# Tuning a minibinder against a bacterial response regulator

Our target is a response regulator transcription factor from a Flavobacteriales bacterium.

Target sequence: MDETIRVVVVDDHKMIAKAIQDMVEGFSRCHVLYAVHDGKELVRMFKEGKHIPDLVILDVSMPEMDGFDTMSWLHREHPQVRVLCLTMKDEESVFLRMVELGVHGFVPKIAGSDELERAIRSVMDKGIYFTPAMGEVLFRARQGGSEMVGDGLSDREKELLRYVGTEMTYAQIADVMCLSPKTIDGYRNALFEKLNVKSRIGLAMFAVRNGYFTP

Starting minibinder sequence: RRRRRRRRRTPEEREELREGLRFLLNLYGKGNPDAVRKFARKNEEFLMNDEDEEIVEEFLRQQ

All the structures and binding outcomes we will discuss come from computation, and none has been measured.

## The second helix and the loop beyond it

We begin with P33K, in the binder's second helix, and this substitution is predicted to improve binding. Neither the proline nor the lysine keeps up any contact with the target, so the interface offers no explanation. Perhaps the helix prefers lysine, or the added charge is useful at a distance. We carry Lys33 forward into the baseline, the best design so far, against which each new trial is judged.

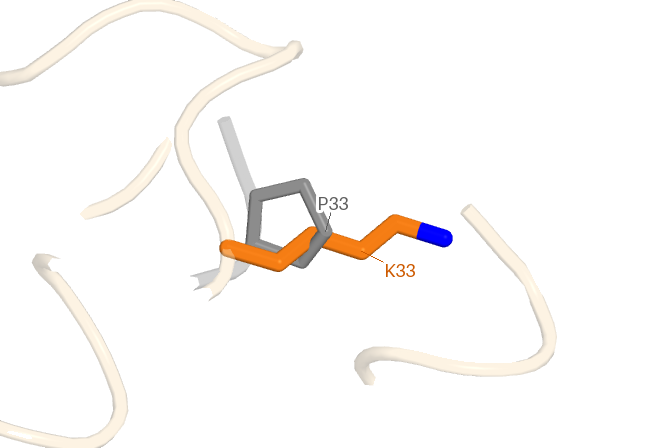
P33K in close-up, with the old side chain gray and the new one orange; target residues, blue in these views, are too distant to appear here. These views use one predicted model apiece and draw its polar contacts as dashes; only those that persist from model to model count as bonds in the text.

Next is N43Y, in the loop after that helix. Predicted binding stays about the same. The binder's Asn43 rests against the target's Lys18. Tyrosine does so too, and also reaches the target's Asp22, packing against it and forming a hydrogen bond. Notice that an extra hydrogen bond need not bring a net gain, since polar groups must give up water to pair with each other. The baseline keeps Asn43.

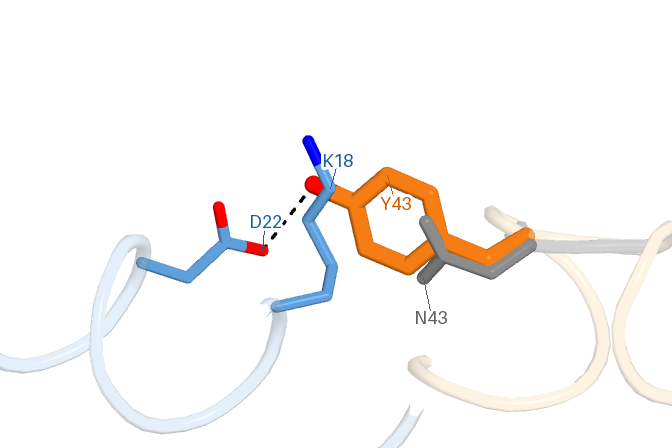
N43Y beside the target's Lys18 and Asp22.

## Around the target's Met15

Move to the first helix and consider L21F, which is expected to reduce affinity. The binder's Leu21 only grazes the target's Met15, whereas phenylalanine packs against it. Aromatic rings often pair well with methionine, so the contacts alone don't account for this result. The larger, stiffer side chain may fit less comfortably within the binder itself. Leucine stays.

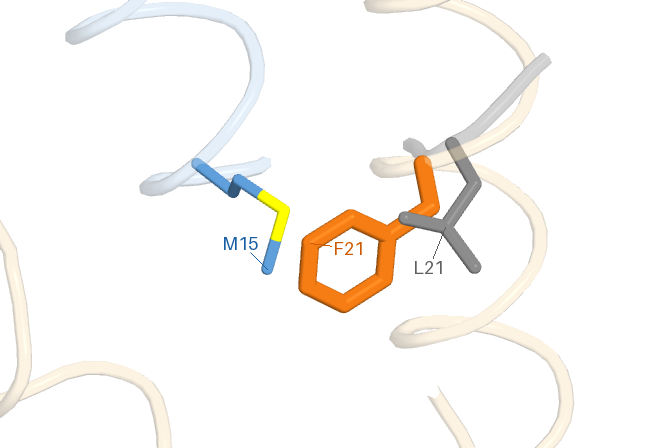
L21F with the target's Met15.

One turn earlier on the same helix, L17N is predicted to impair binding severely. In the baseline, the binder's Leu17 lies against the target's Met15, one nonpolar side chain on another. With asparagine, the binder cannot be placed on the target with confidence, so we have no new contacts to inspect. A reasonable inference is that a short, polar amide makes a poor cover for methionine. We keep Leu17.

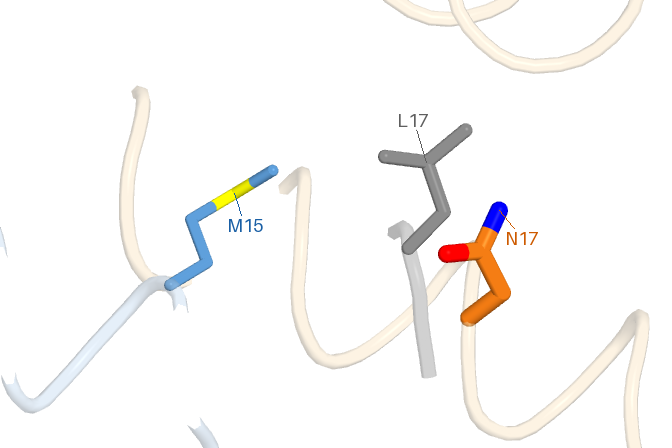
L17N, with the variant laid onto the earlier design's pose, next to the target's Met15.

What about F46W, in the loop beyond the second helix? It is expected to hurt. The binder's Phe46 sits against the target's Lys14, Met15 and Lys18, where the methionine and the hydrocarbon stems of the lysines can offer a ring a nonpolar surface. The tryptophan variant yields no reliable bound arrangement. Its double ring may be too bulky here, though we cannot confirm that, and Phe46 remains.

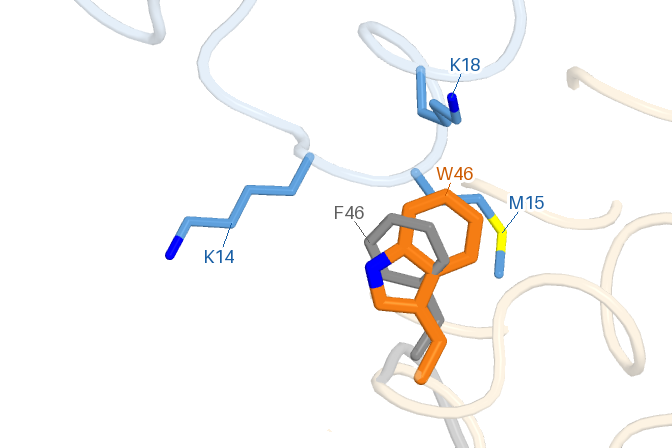
F46W among the target's Lys14, Met15 and Lys18.

## Around the target's Ala19 and Asp22

Back on the first helix, we try F23D, and the prediction is that it impairs binding. The binder's Phe23 contacts the target's Ile16, Ala19, Ile20 and Lys109, spanning a helix and a neighboring loop. Where the aspartate variant would sit is uncertain. Still, the substitution removes a broad ring and offers a charge to a mostly hydrophobic patch, a cost that the nearby lysine apparently cannot repay. The baseline is unchanged.

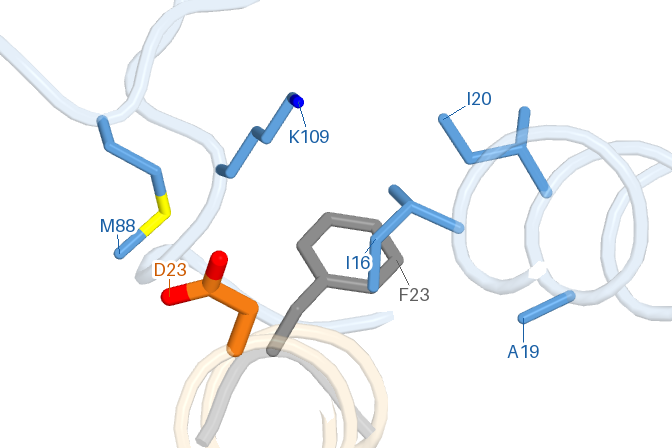
F23D with the target's Ile16, Ala19, Ile20, Met88 and Lys109.

Now take F39W, on the second helix. This one is expected to enhance affinity. The binder's Phe39 packs against the target's Met15, Lys18 and Ala19. Tryptophan preserves all of that and extends to the target's Asp22, making a hydrogen bond. Its ring NH is a donor that phenylalanine lacks, which plausibly suits a spot where nonpolar surface meets a carboxylate.

The neighbors adjust as well. The binder's Asn43 trades its packing against the target's Lys18 for a hydrogen bond to it, and the binder's Leu24 loses touch with the target's Met15. Trp39 joins Lys33 in the baseline.

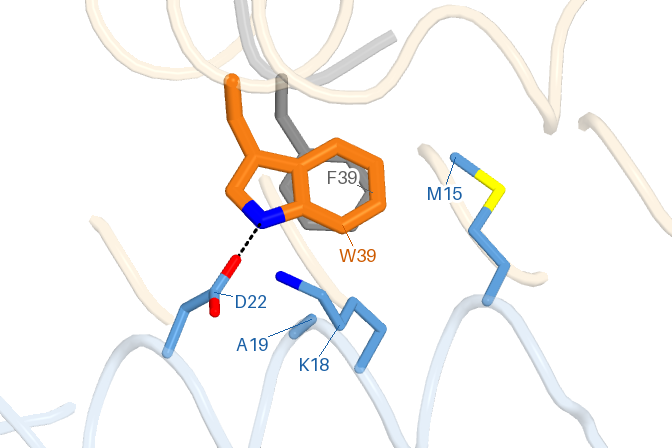
F39W alongside the target's Met15, Lys18, Ala19 and Asp22.

The following trial, L24Q on the first helix, is expected to hurt a great deal. Leucine and glutamine both touch the target's Ala19, so locally little seems to change. Elsewhere, the binder's Glu19 picks up contact with the target's Ile16, while the hydrogen bond from binder Asn43 to target Lys18 disappears. That loss may contribute. So may burying an amide against alanine, whose methyl group offers no hydrogen-bonding partner. We retain Leu24.

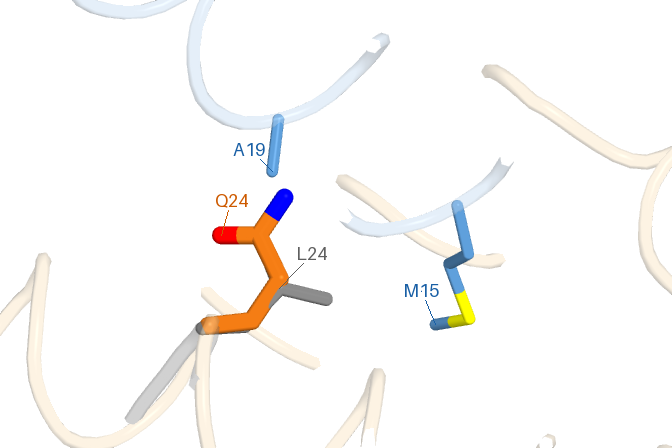
L24Q near the target's Met15 and Ala19.

## The loops on either side of the interface

N43Y comes up again, now with Trp39 in place, and it is predicted to impair binding sharply. As before, the tyrosine lies against the target's Lys18 and Asp22 and hydrogen-bonds to Asp22. The binder's Leu24 even regains contact with the target's Met15. This time, however, replacing asparagine sacrifices a hydrogen bond to Lys18, and Asp22 already has a partner in the binder's Trp39. That may be why a substitution that was neutral earlier is costly now: its value depends on its neighbors. Asn43 stays.

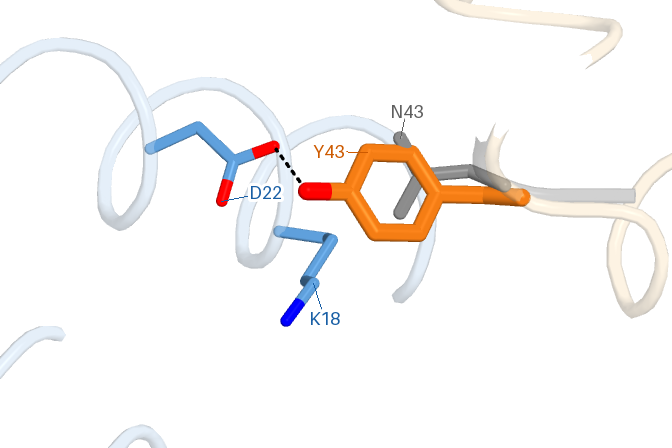
N43Y in the Trp39 design, with the target's Lys18 and Asp22.

Farther along that loop, F46Y is expected to reduce affinity. Tyrosine meets the same target residues as phenylalanine, namely Lys14, Met15 and Lys18, so the contacts don't distinguish them. Its hydroxyl gains no hydrogen bond to the target and may simply be awkward to accommodate. Together with the tryptophan trial, this suggests a site that prefers a plain phenyl ring, which we keep.

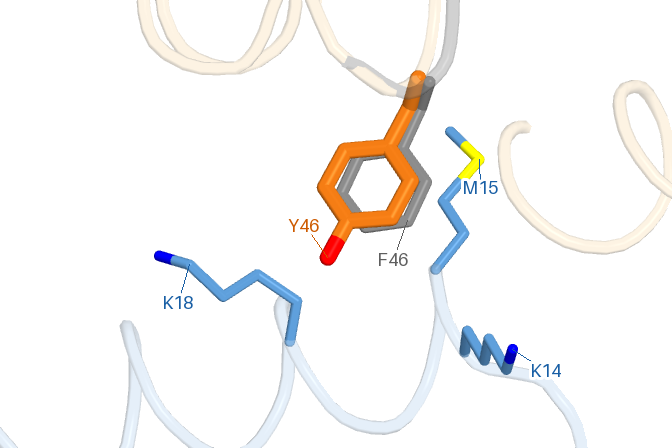
F46Y against the target's Lys14, Met15 and Lys18.

On the first helix, N26Q lengthens a side chain by one methylene, and it is expected to hurt. Both amides rest against Ile110, in a loop of the target, leaving the difference unexplained. The longer chain might lose more freedom on settling into place. The baseline holds on to Asn26.

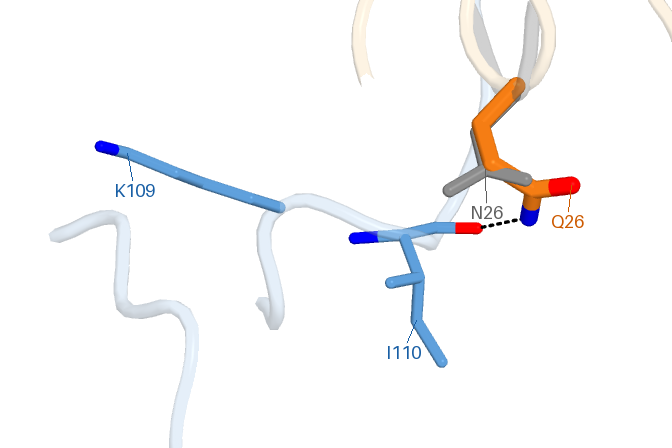
N26Q beside the target's Lys109 and Ile110.

Returning to the binder's loop, we have E44D, which leaves predicted affinity essentially unchanged. Neither acid makes lasting contact with the target. Shortening such a side chain while preserving its charge presumably alters little that the target can sense. We continue with Glu44.

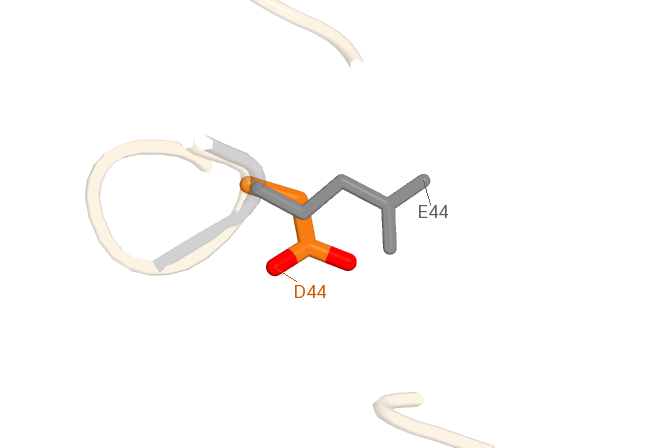
E44D, with no target residue near enough to draw.

## The nonpolar surface at the target's Met15 and Ile16

Now consider F23L, on the first helix. It is expected to reduce affinity substantially. Where phenylalanine reaches the target's Ile16, Ala19, Ile20 and Lys109, leucine keeps only Ile16 of that group and touches His13 and Met88 instead.

The effects spread along the helix. The binder's Leu27 gains contact with the target's Ile20, but the binder's Glu16 loses both its packing and its backbone hydrogen bond with the target's His13, and the binder's Leu21 parts from the target's Met15. With aspartate and leucine both faring worse, we can infer that the ring's size and shape help seat this helix, and that being hydrophobic is not enough. Phe23 stays.

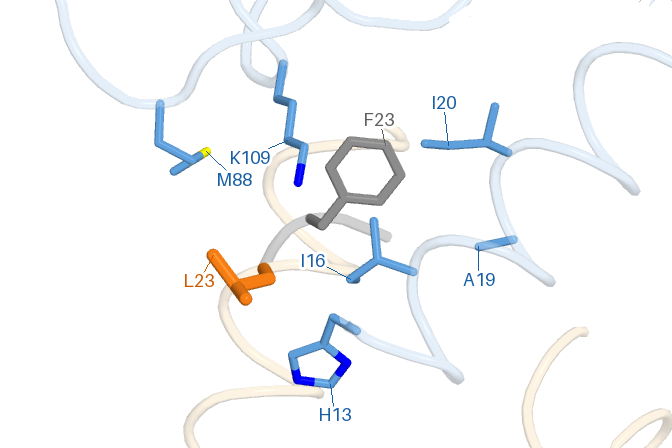
F23L surrounded by the target's His13, Ile16, Ala19, Ile20, Met88 and Lys109.

On the second helix, A40L is predicted to improve binding. The alanine has no persistent contact with the target, and leucine only brushes the target's Met15. Meanwhile, the binder's Leu24 recovers its packing against that methionine. The benefit may therefore be largely indirect, with leucine filling space between the binder's helices and supporting the side chains that face the target. Leu40 enters the baseline.

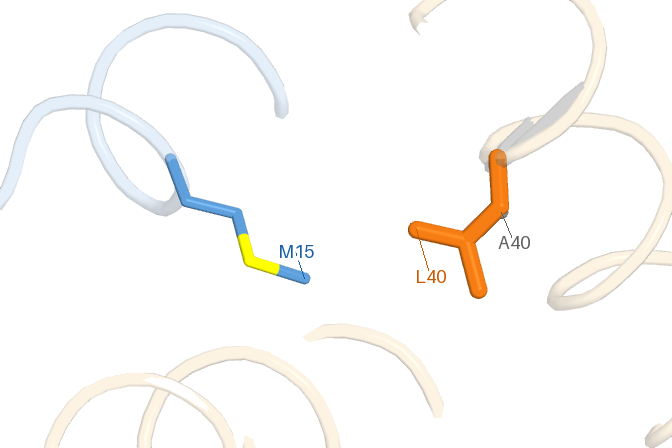
A40L with the target's Met15.

With L17V, on the first helix, the substitution is expected to hurt. The binder's Leu17 packs against the target's Met15, while the shorter valine scarcely reaches it. Valine also branches close to the backbone, which helices tend to dislike. Taken with the asparagine result, this points to a need for both reach and nonpolar character. We stay with leucine.

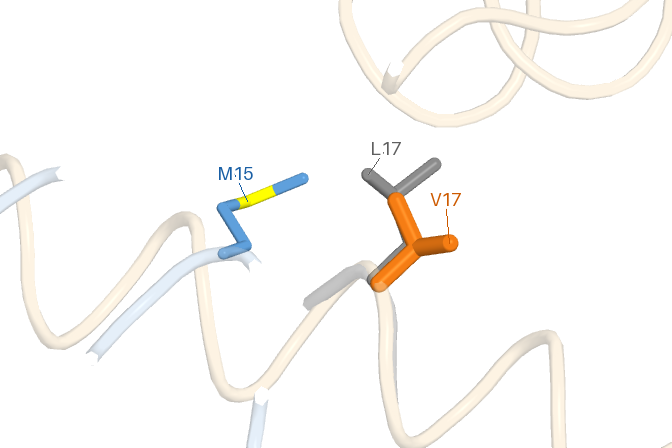
L17V next to the target's Met15.

## The binder's amino terminus

R5P falls in the arginine-rich loop that starts the binder, and it is predicted to make no appreciable difference. Neither arginine nor proline engages the target consistently here, so the lost charge and stiffer backbone probably matter little to the interface. Arg5 is retained.

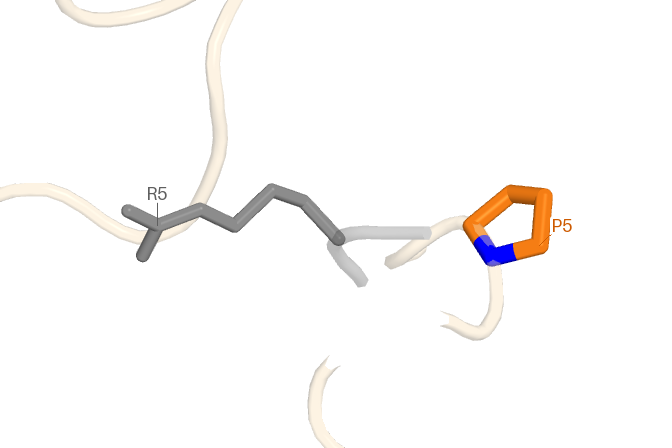
R5P, with no target residue close enough to be shown.

## The interface as a whole

The best design overall carries P33K, F39W and A40L. It is predicted to bind far better than the starting design, and its interface is modelled with confidence.

Final sequence: RRRRRRRRRTPEEREELREGLRFLLNLYGKGNKDAVRKWLRKNEEFLMNDEDEEIVEEFLRQQ

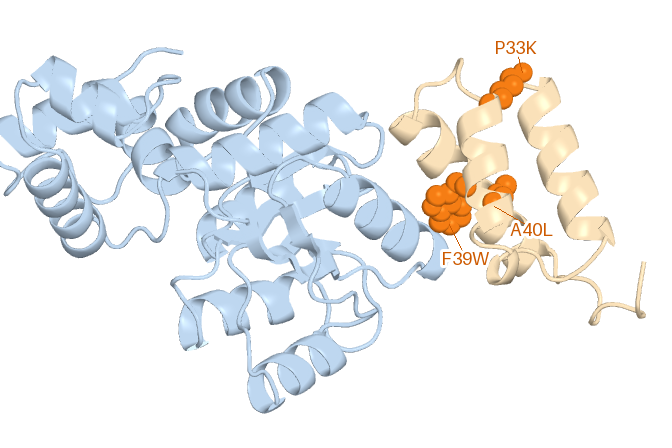
The whole final complex, with the target pale blue, the binder pale orange and the side chains from P33K, F39W and A40L as orange spheres.

So what does this target want? The predictions favor well-fitted nonpolar cover for its Met15, Ile16, Ala19 and Ile20. On the binder, that means phenylalanine at positions 23 and 46 and leucine at 17, 21 and 24, with Leu40 apparently in support. The binder's Leu27 and Tyr28 extend the cover to the target's Met23, and backbone hydrogen bonds link binder Glu16 to target His13 and binder Leu27 to target Ser113, though no trial tests those positions.

At the polar margin, the predictions favor the binder's Trp39 hydrogen-bonding to the target's Asp22, paired with the binder's Asn43 bonding to the target's Lys18. They also prefer asparagine to glutamine at binder position 26 and, away from the interface, lysine to proline at 33.

They argue against polar side chains at binder positions 17, 23 and 24, smaller hydrophobic ones at 17 and 23, bulkier ones at 21 and 46, and tyrosine at 43 once Trp39 is present. Throughout, an added contact is no guarantee of better predicted binding, so judge each side chain together with its neighbors.